# Minibinder variants against a CBS domain-containing protein from Acholeplasmataceae

Target sequence: MNILFHLITKDKVAYINEDATLRQAMEKMEHHRYTAVPVISEEGKYVGVLREGDILWYIKNEGSFAMEELERIRIDKLPRKKDHKHVSIDANIDELIELSIDQNFIPVTDDRESFIGIITRKSIITYLVKNFKNKRK

Starting binder sequence: QESFAERLIRRAKRFIKLAKKEFKEGEISPDEVGTFAKNLIAYLKTRLEDYGESKSVIKKVIKLVKSLFRKALKEILQ

Folding the sequences together gives this model.
Amino acid sequence: MNILFHLITKDKVAYINEDATLRQAMEKMEHHRYTAVPVISEEGKYVGVLREGDILWYIKNEGSFAMEELERIRIDKLPRKKDHKHVSIDANIDELIELSIDQNFIPVTDDRESFIGIITRKSIITYLVKNFKNKRK
Amino acid sequence: QESFAERLIRRAKRFIKLAKKEFKEGEISPDEVGTFAKNLIAYLKTRLEDYGESKSVIKKVIKLVKSLFRKALKEILQ
């Protein structure tokens, strides 16, 4: 499977820079209705994933919803539970299928860890369903 | 030594070859070919821009890759 058929390219992905504030992150996730969003370094490299649960637990543990606090906290200082595993642009279908079991999306990088986009579980399932039907013909 | 742009062109050629094989084998539709082309161009632009290549170089690379892709499609349809 050629990964480029299924890639949602970086220019179409809602992502957050690691130096963004917590408020900026929350606004971006709300705007796009995402429960999880890729976090990208200043140099364009994949850092990890920020989840609503990470934010929820931070707010619960700190006991504050104040806008001043949300504007002061950088997401690179926020504890995050577990980042999504990423794949290279040269990844094969088996690797994508395996990761899609546990991840709603798979970050994609090139050979220098530069973030180039994502592949969704939906697109992988759609691909598998189409190929199953074609093979039955 | 191979330049960054030359490395990306070589990589693009490999992806086009894989897409040509998949289309010839009936594994992909014309719409999927269009999606592939758009994604390849977006990938190349992103990497060339992040690397710091000039707009002139980026234009030349994109034009070359589009030409290679059109040639590959013509060979399939014959």

All structures and outcomes here are computed predictions, and none has been tested by experiment.

## Ala19 to Gly, Asn39 to Ser, Tyr43 to Glu

In the starting binder, the initial parent sequence, Ala19 grazes target Asn2 and Phe5. Asn39 hydrogen-bonds to the backbone of target Leu4 and Leu7, and Tyr43 rests against target Ile89, Asp110 and Ile116.

The variant is far inferior by the score and is dropped. It has no reliable pose. Glutamate beside target Asp110, shortened reach at 39 and a helix-loosening glycine could each contribute.

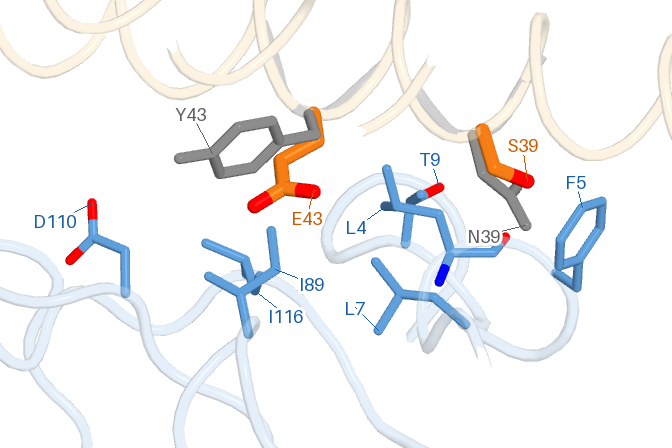
Asn39 to Ser and Tyr43 to Glu, overlaid on the parent pose near target Leu4, Leu7, Asp110 and Ile116, with old side chains gray, new ones orange and target residues blue. Dashes in these pictures mark polar contacts in a single prediction; the text counts only contacts that most of the models share.

## Arg7 to Lys, Phe36 to Met, Ala42 to Met

Binder Arg7 lies near the like-charged target Arg112, Phe36 covers target Asn2, Leu4 and Phe5, and Ala42 touches target Thr9.

By the score this combination is far inferior, so the parent sequence stays. The binder cannot be placed with confidence. Losing the ring at 36 is a plausible cause, though it is not isolated.

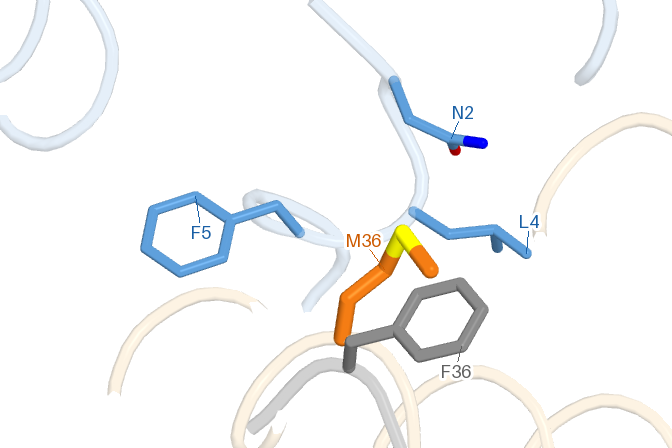
Phe36 to Met beside target Asn2, Leu4 and Phe5.

## Arg11 to Asn, Asn39 to Pro, Leu40 to Pro

Binder Arg11 forms a salt bridge with target Asp111, while Asn39 and Leu40 both lie against target Leu4.

The result is far inferior by the score and is discarded. No dependable pose emerges. Proline lacks the backbone NH that a helix needs, so two in a row probably disrupt the binder's second helix.

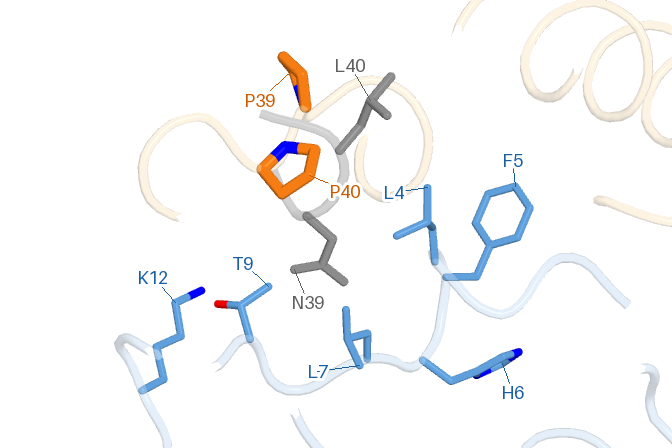
Asn39 to Pro and Leu40 to Pro, overlaid on the parent pose near target Leu4, Leu7 and Thr9.

## Glu32 to Asp

Glu32, in the binder's second helix, makes a salt bridge with target Lys130.

The score rates the variant superior, and it becomes the parent sequence. Asp32 lies against target Phe5, without the bridge in this model. The shorter acid may fit better there, but the contacts do not clearly explain the gain.

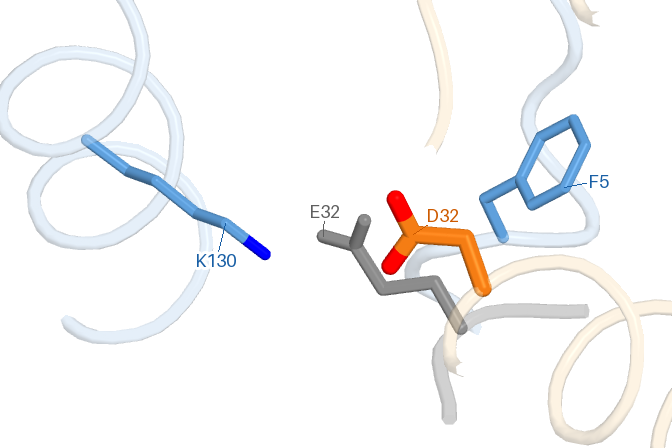
Glu32 to Asp with target Phe5 and Lys130.

## Arg7 to Tyr

Arg7, in the binder's first helix, puts positive charge near target Arg112.

The variant is about level by the score and is not kept. Tyr7 touches and hydrogen-bonds to target Asp111. Since removing the like charge and adding a bond changes so little, this position appears tolerant.

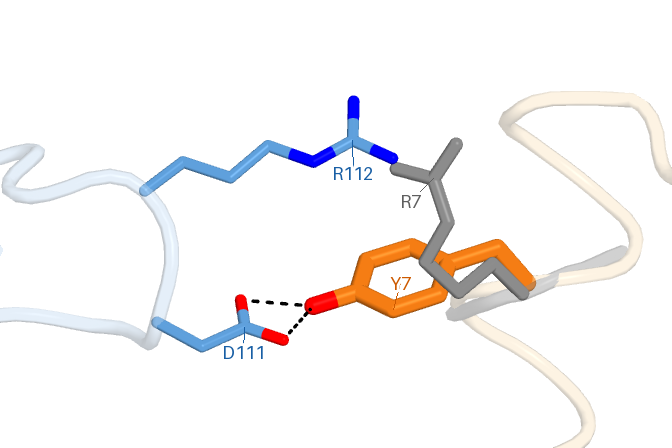
Arg7 to Tyr near target Asp111 and Arg112.

## Thr46 to Ile

Thr46, in the binder's second helix, leans on target Lys10.

This mutation is far superior by the score and is carried forward. Ile46 retains that contact and reaches target Ile116, while binder Arg11 switches from target Asp111 to Asp90. A larger nonpolar side chain probably suits the surface formed by target Ile116 and the hydrocarbon stem of Lys10.

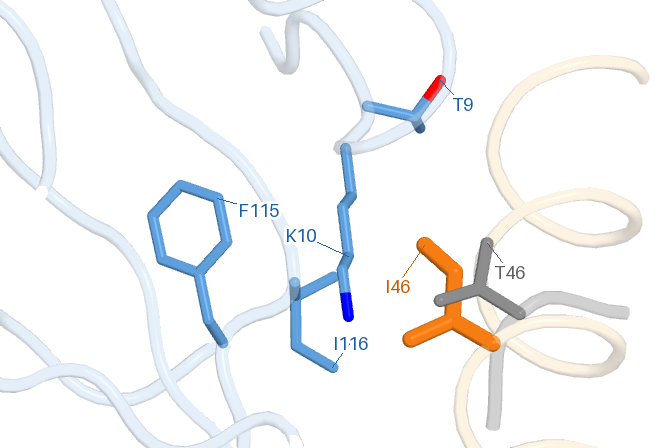
Thr46 to Ile with target Thr9, Lys10, Phe115 and Ile116.

## Arg7 to Tyr, Ala42 to Met, Asp50 to Phe

Binder Arg7 now pairs with target Asp111, Ala42 touches target Thr9, and Asp50 forms a salt bridge with target Lys10.

The score puts the variant far inferior to the parent sequence, which stands. Its placement is uncertain. Tyr7 is tolerated alone in the earlier background, so suspicion falls more on the other mutations, particularly the lost acid at 50.

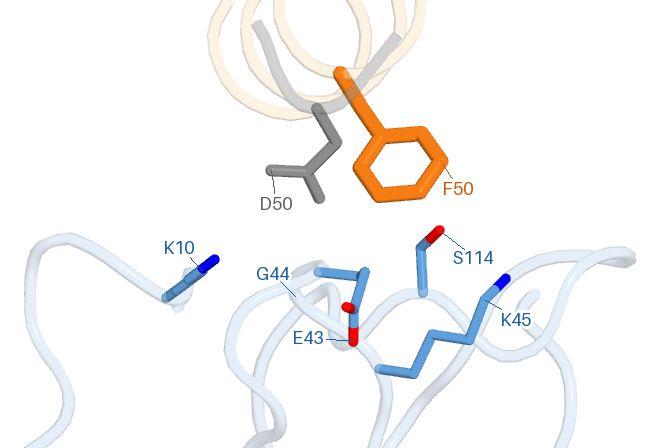
Asp50 to Phe near target Lys10, Glu43, Lys45 and Ser114.

## Phe36 to Tyr

Phe36, in the binder's second helix, sits against target Leu4 and Phe5.

The variant proves far inferior by the score and is rejected. Tyr36 keeps both contacts and hydrogen-bonds to target Asn2, but binder Glu22 loses target Met1 and Asn2, and binder Ala19 loses target Phe5. The hydroxyl seems to crowd the target's N-terminus, costing more than its bond returns.

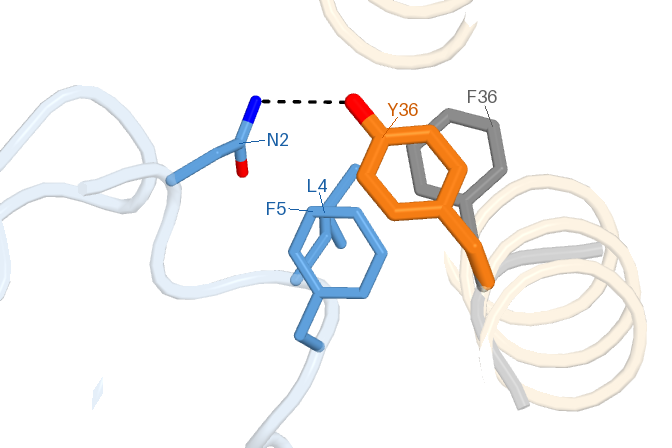
Phe36 to Tyr beside target Asn2, Leu4 and Phe5.

## Asp50 to Asn

Binder Asp50 pairs with target Lys10.

By the score the variant is far inferior, and Asp50 stays. Asn50 touches target Ser114 and makes a backbone-mediated hydrogen bond with target Arg112, but the Lys10 bridge is gone, as is that between binder Arg11 and target Asp110. Because the two side chains are similar in size, the charge is probably what matters.

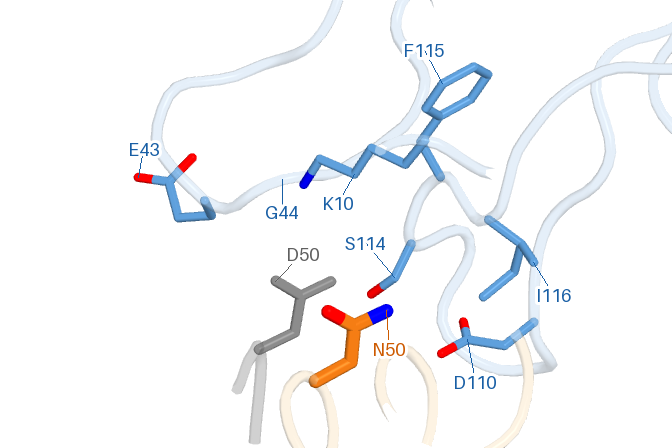
Asp50 to Asn near target Lys10, Asp110 and Ser114.

## Arg14 to Lys, Leu18 to Gln, Glu22 to Ser

Along the binder's first helix, Arg14 pairs with target Asp90 and Leu18 brushes target Asn2. Glu22 touches target Met1 and hydrogen-bonds to the Asn2 backbone.

Superior by the score, this variant becomes the parent sequence. Lys14 keeps the salt bridge, Gln18 hydrogen-bonds to target Asn2, and Ser22 only skims target Met1. An amide may suit Asn2 better than leucine does, but the three mutations share the credit.

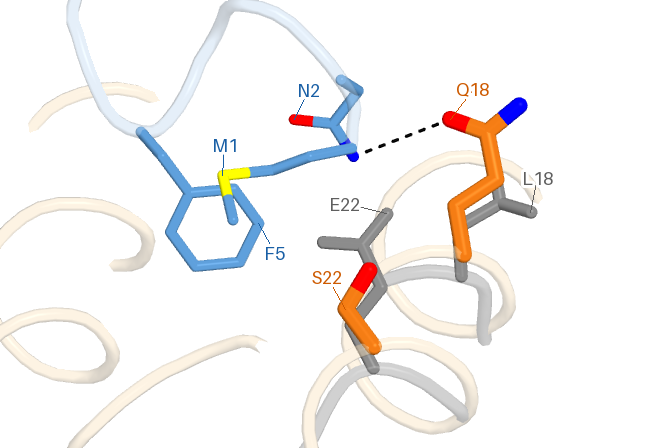
Glu22 to Ser and Leu18 to Gln with target Met1, Asn2 and Phe5.

## Glu27 to Ser

Glu27, in a binder loop, has only glancing contact with target Met1.

The score is essentially unchanged, and the parent sequence is retained. Ser27 is just as peripheral, suggesting that neither side chain contributes much.

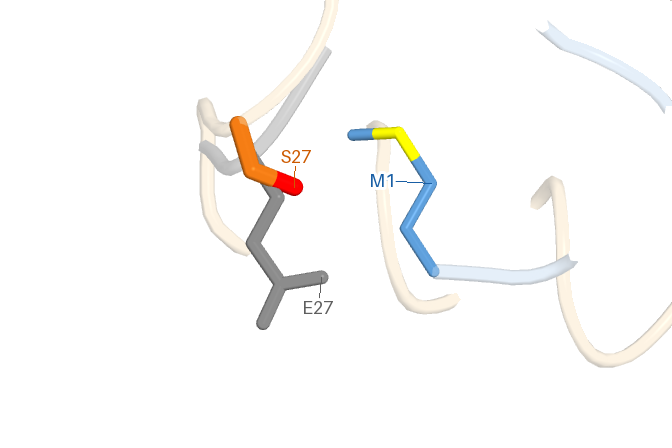
Glu27 to Ser near target Met1.

## Lys13 to Arg, Glu27 to Leu, Asp50 to Phe

Binder Lys13 has no consistent target partner, and Glu27 grazes target Met1. Asp50 now only brushes target Lys10 and Ser114.

This set is far inferior by the score and is set aside. Arg13 remains unengaged, Leu27 makes a backbone-mediated hydrogen bond with target Lys130, and Phe50 contacts target Lys45, Arg112 and Ser114. Binder Arg7 and Arg11 lose their salt bridges to target Asp111 and Asp110, which suggests a shifted fit.

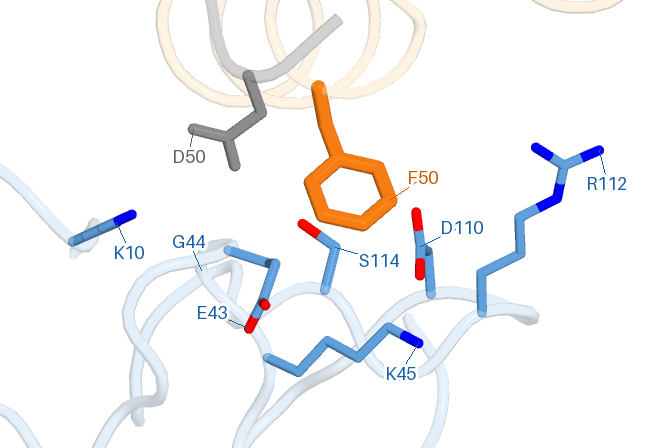
Asp50 to Phe among target Lys10, Lys45, Arg112 and Ser114.

## Asp50 to Phe

Here binder Asp50, lightly touching target Lys10 and Ser114, is the only residue changed.

The variant is far inferior by the score and is not adopted. Phe50 spreads over target Glu43, Gly44, Lys45, Arg112 and Ser114, while binder Arg7 loses target Asp111 and binder Tyr43 loses its packing on target Asp110. This mutation could alone account for both combinations containing it. Given the asparagine result, negative charge near target Lys10 seems valuable even without a steady bridge.

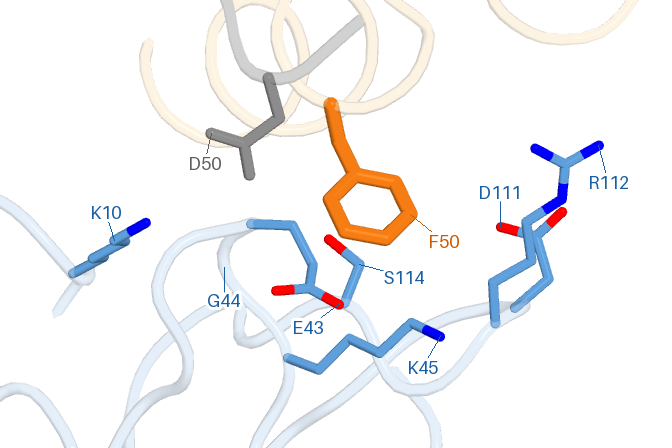
Asp50 to Phe with target Lys10, Glu43, Gly44, Lys45, Arg112 and Ser114.

## Arg47 to Lys

Binder Arg47 forms salt bridges with target Asp110 and Asp111 and lies along target Ser114 and Ile116.

The score marks the variant inferior, so Arg47 remains. Lys47 holds only target Asp110, and binder Arg7 also loses target Asp111. Arginine's broad guanidinium group can probably span both acids where lysine's single amine cannot.

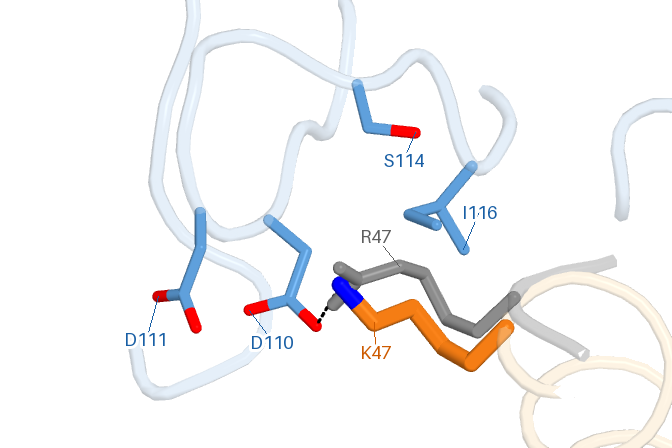
Arg47 to Lys with target Asp110, Asp111, Ser114 and Ile116.

## Ile46 to Asn

Binder Ile46 rests on target Lys10 and Ile116.

Far inferior by the score, the variant is dropped. Asn46 leaves both partners to hydrogen-bond with target Asp11, and binder Tyr43 loses its hydrogen bond to target Asp110. As with threonine, a polar residue here misses target Ile116, which points to nonpolar packing as this position's role.

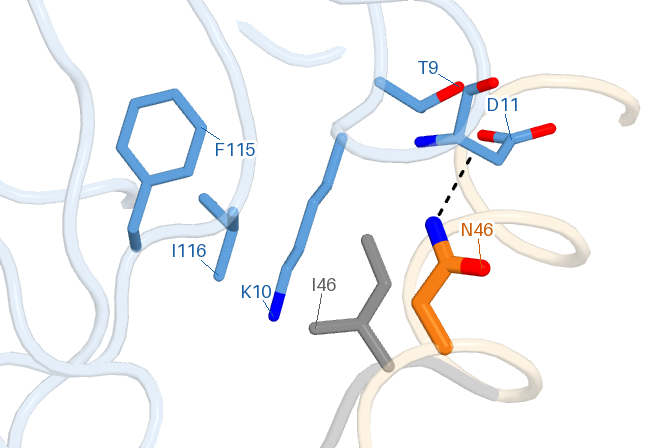
Ile46 to Asn near target Lys10, Asp11 and Ile116.

## Ile28 to Val, Val33 to Leu, Ala42 to Met

Binder Ile28 contacts target Met1 and Phe5 from the loop, Val33 has no regular partner, and Ala42 touches target Thr9.

The variant is superior by the score and takes over as the parent sequence. Val28 keeps both contacts, Leu33 reaches target Phe5, and Met42 extends from target Thr9 to Asp11. Fuller packing is the likely benefit, though no mutation is isolated. Met42 also appears in two far inferior variants, so its effect probably depends on the accompanying changes.

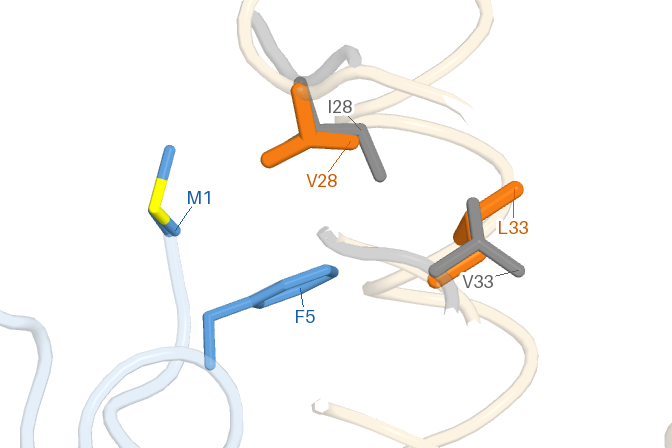
Ile28 to Val and Val33 to Leu beside target Met1 and Phe5.

## Ser22 to Glu, Asp32 to Tyr, Met42 to Ala

Binder Ser22 skims target Met1 and Phe5. Asp32 touches target Phe5 and now pairs with target Lys130, while Met42 covers target Thr9 and Asp11.

By the score the variant is inferior, leaving the parent sequence in place. Glu22 regains its bond to the target Asn2 backbone, Tyr32 contacts target Phe5 and His6 without the salt bridge, and Ala42 reaches only target Thr9. Binder Gln18, Val28 and Leu33 lose target Asn2, Met1 and Phe5 respectively. The larger residues may displace useful neighbors, but the cause cannot be singled out.

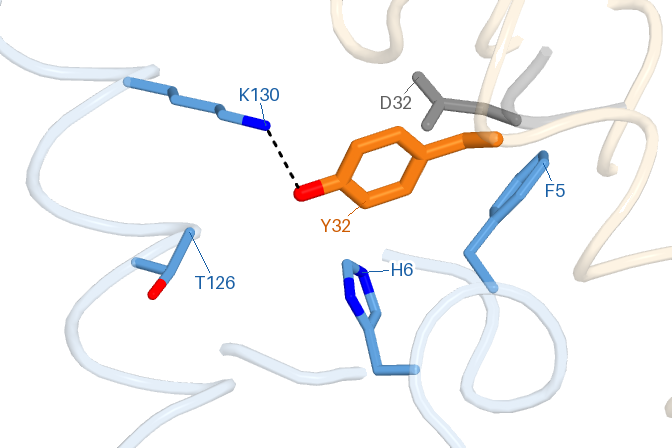
Asp32 to Tyr with target Phe5, His6, Thr126 and Lys130.

## Arg7 to Asn, Lys14 to Tyr, Leu33 to Asp

Binder Arg7 pairs with target Asp111, Lys14 now only grazes target Asp90, and Leu33 lies against target Phe5.

The combination is inferior by the score and is not kept. None of the new residues makes a lasting target contact, although binder Phe23 now meets target Phe5. Replacing nonpolar packing with an acid probably hurts, and the two lost positive charges may add to the cost.

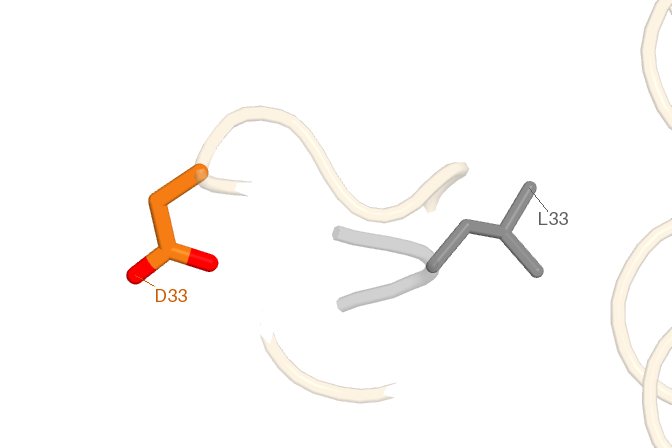
Leu33 to Asp, with the old binder overlaid on the new pose and no target residue near enough to draw.

## The best design and what the predictions favor

The best design carries Arg14 to Lys, Leu18 to Gln, Glu22 to Ser, Ile28 to Val, Glu32 to Asp, Val33 to Leu, Ala42 to Met and Thr46 to Ile. It is far superior to the start by the score, and its interface is predicted with confidence.

Best binder sequence: QESFAERLIRRAKKFIKQAKKSFKEGEVSPDDLGTFAKNLIMYLKIRLEDYGESKSVIKKVIKLVKSLFRKALKEILQ

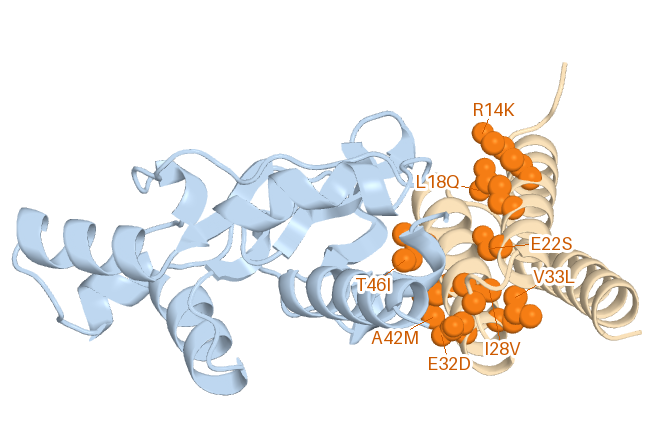
The whole final complex, with the target pale blue, the binder pale orange and side chains that differ from the start as orange spheres.

The predictions favor nonpolar cover for target Leu4 and Phe5, supplied by binder Phe15, Ala19, Val28, Leu33, Phe36 and Leu40, with Phe36 clearly preferred to tyrosine. They also favor isoleucine at binder position 46 against target Ile116. Binder Asn39 bonds to the backbone of target Leu4 and Leu7, and Tyr43 joins target Ile89, Asp110 and Ile116. Both look worth keeping, although neither is mutated alone.

Around this core, the modelled interface pairs opposite charges. Binder Arg47 spans target Asp110 and Asp111, supported by binder Arg7 and Arg11, while aspartate is favored at binder positions 32 and 50, near target Lys130 and Lys10. Binder Gln18 and Met42 add contacts but are supported only in combination, and positions 7 and 27 tolerate some change.

The predictions argue against a hydroxyl on the ring at 36, polar residues at 46, lysine at 47, loss of the acid at 50 and prolines within the second helix. New hydrogen bonds or aromatic contacts are not expected to strengthen binding when they cost these interactions.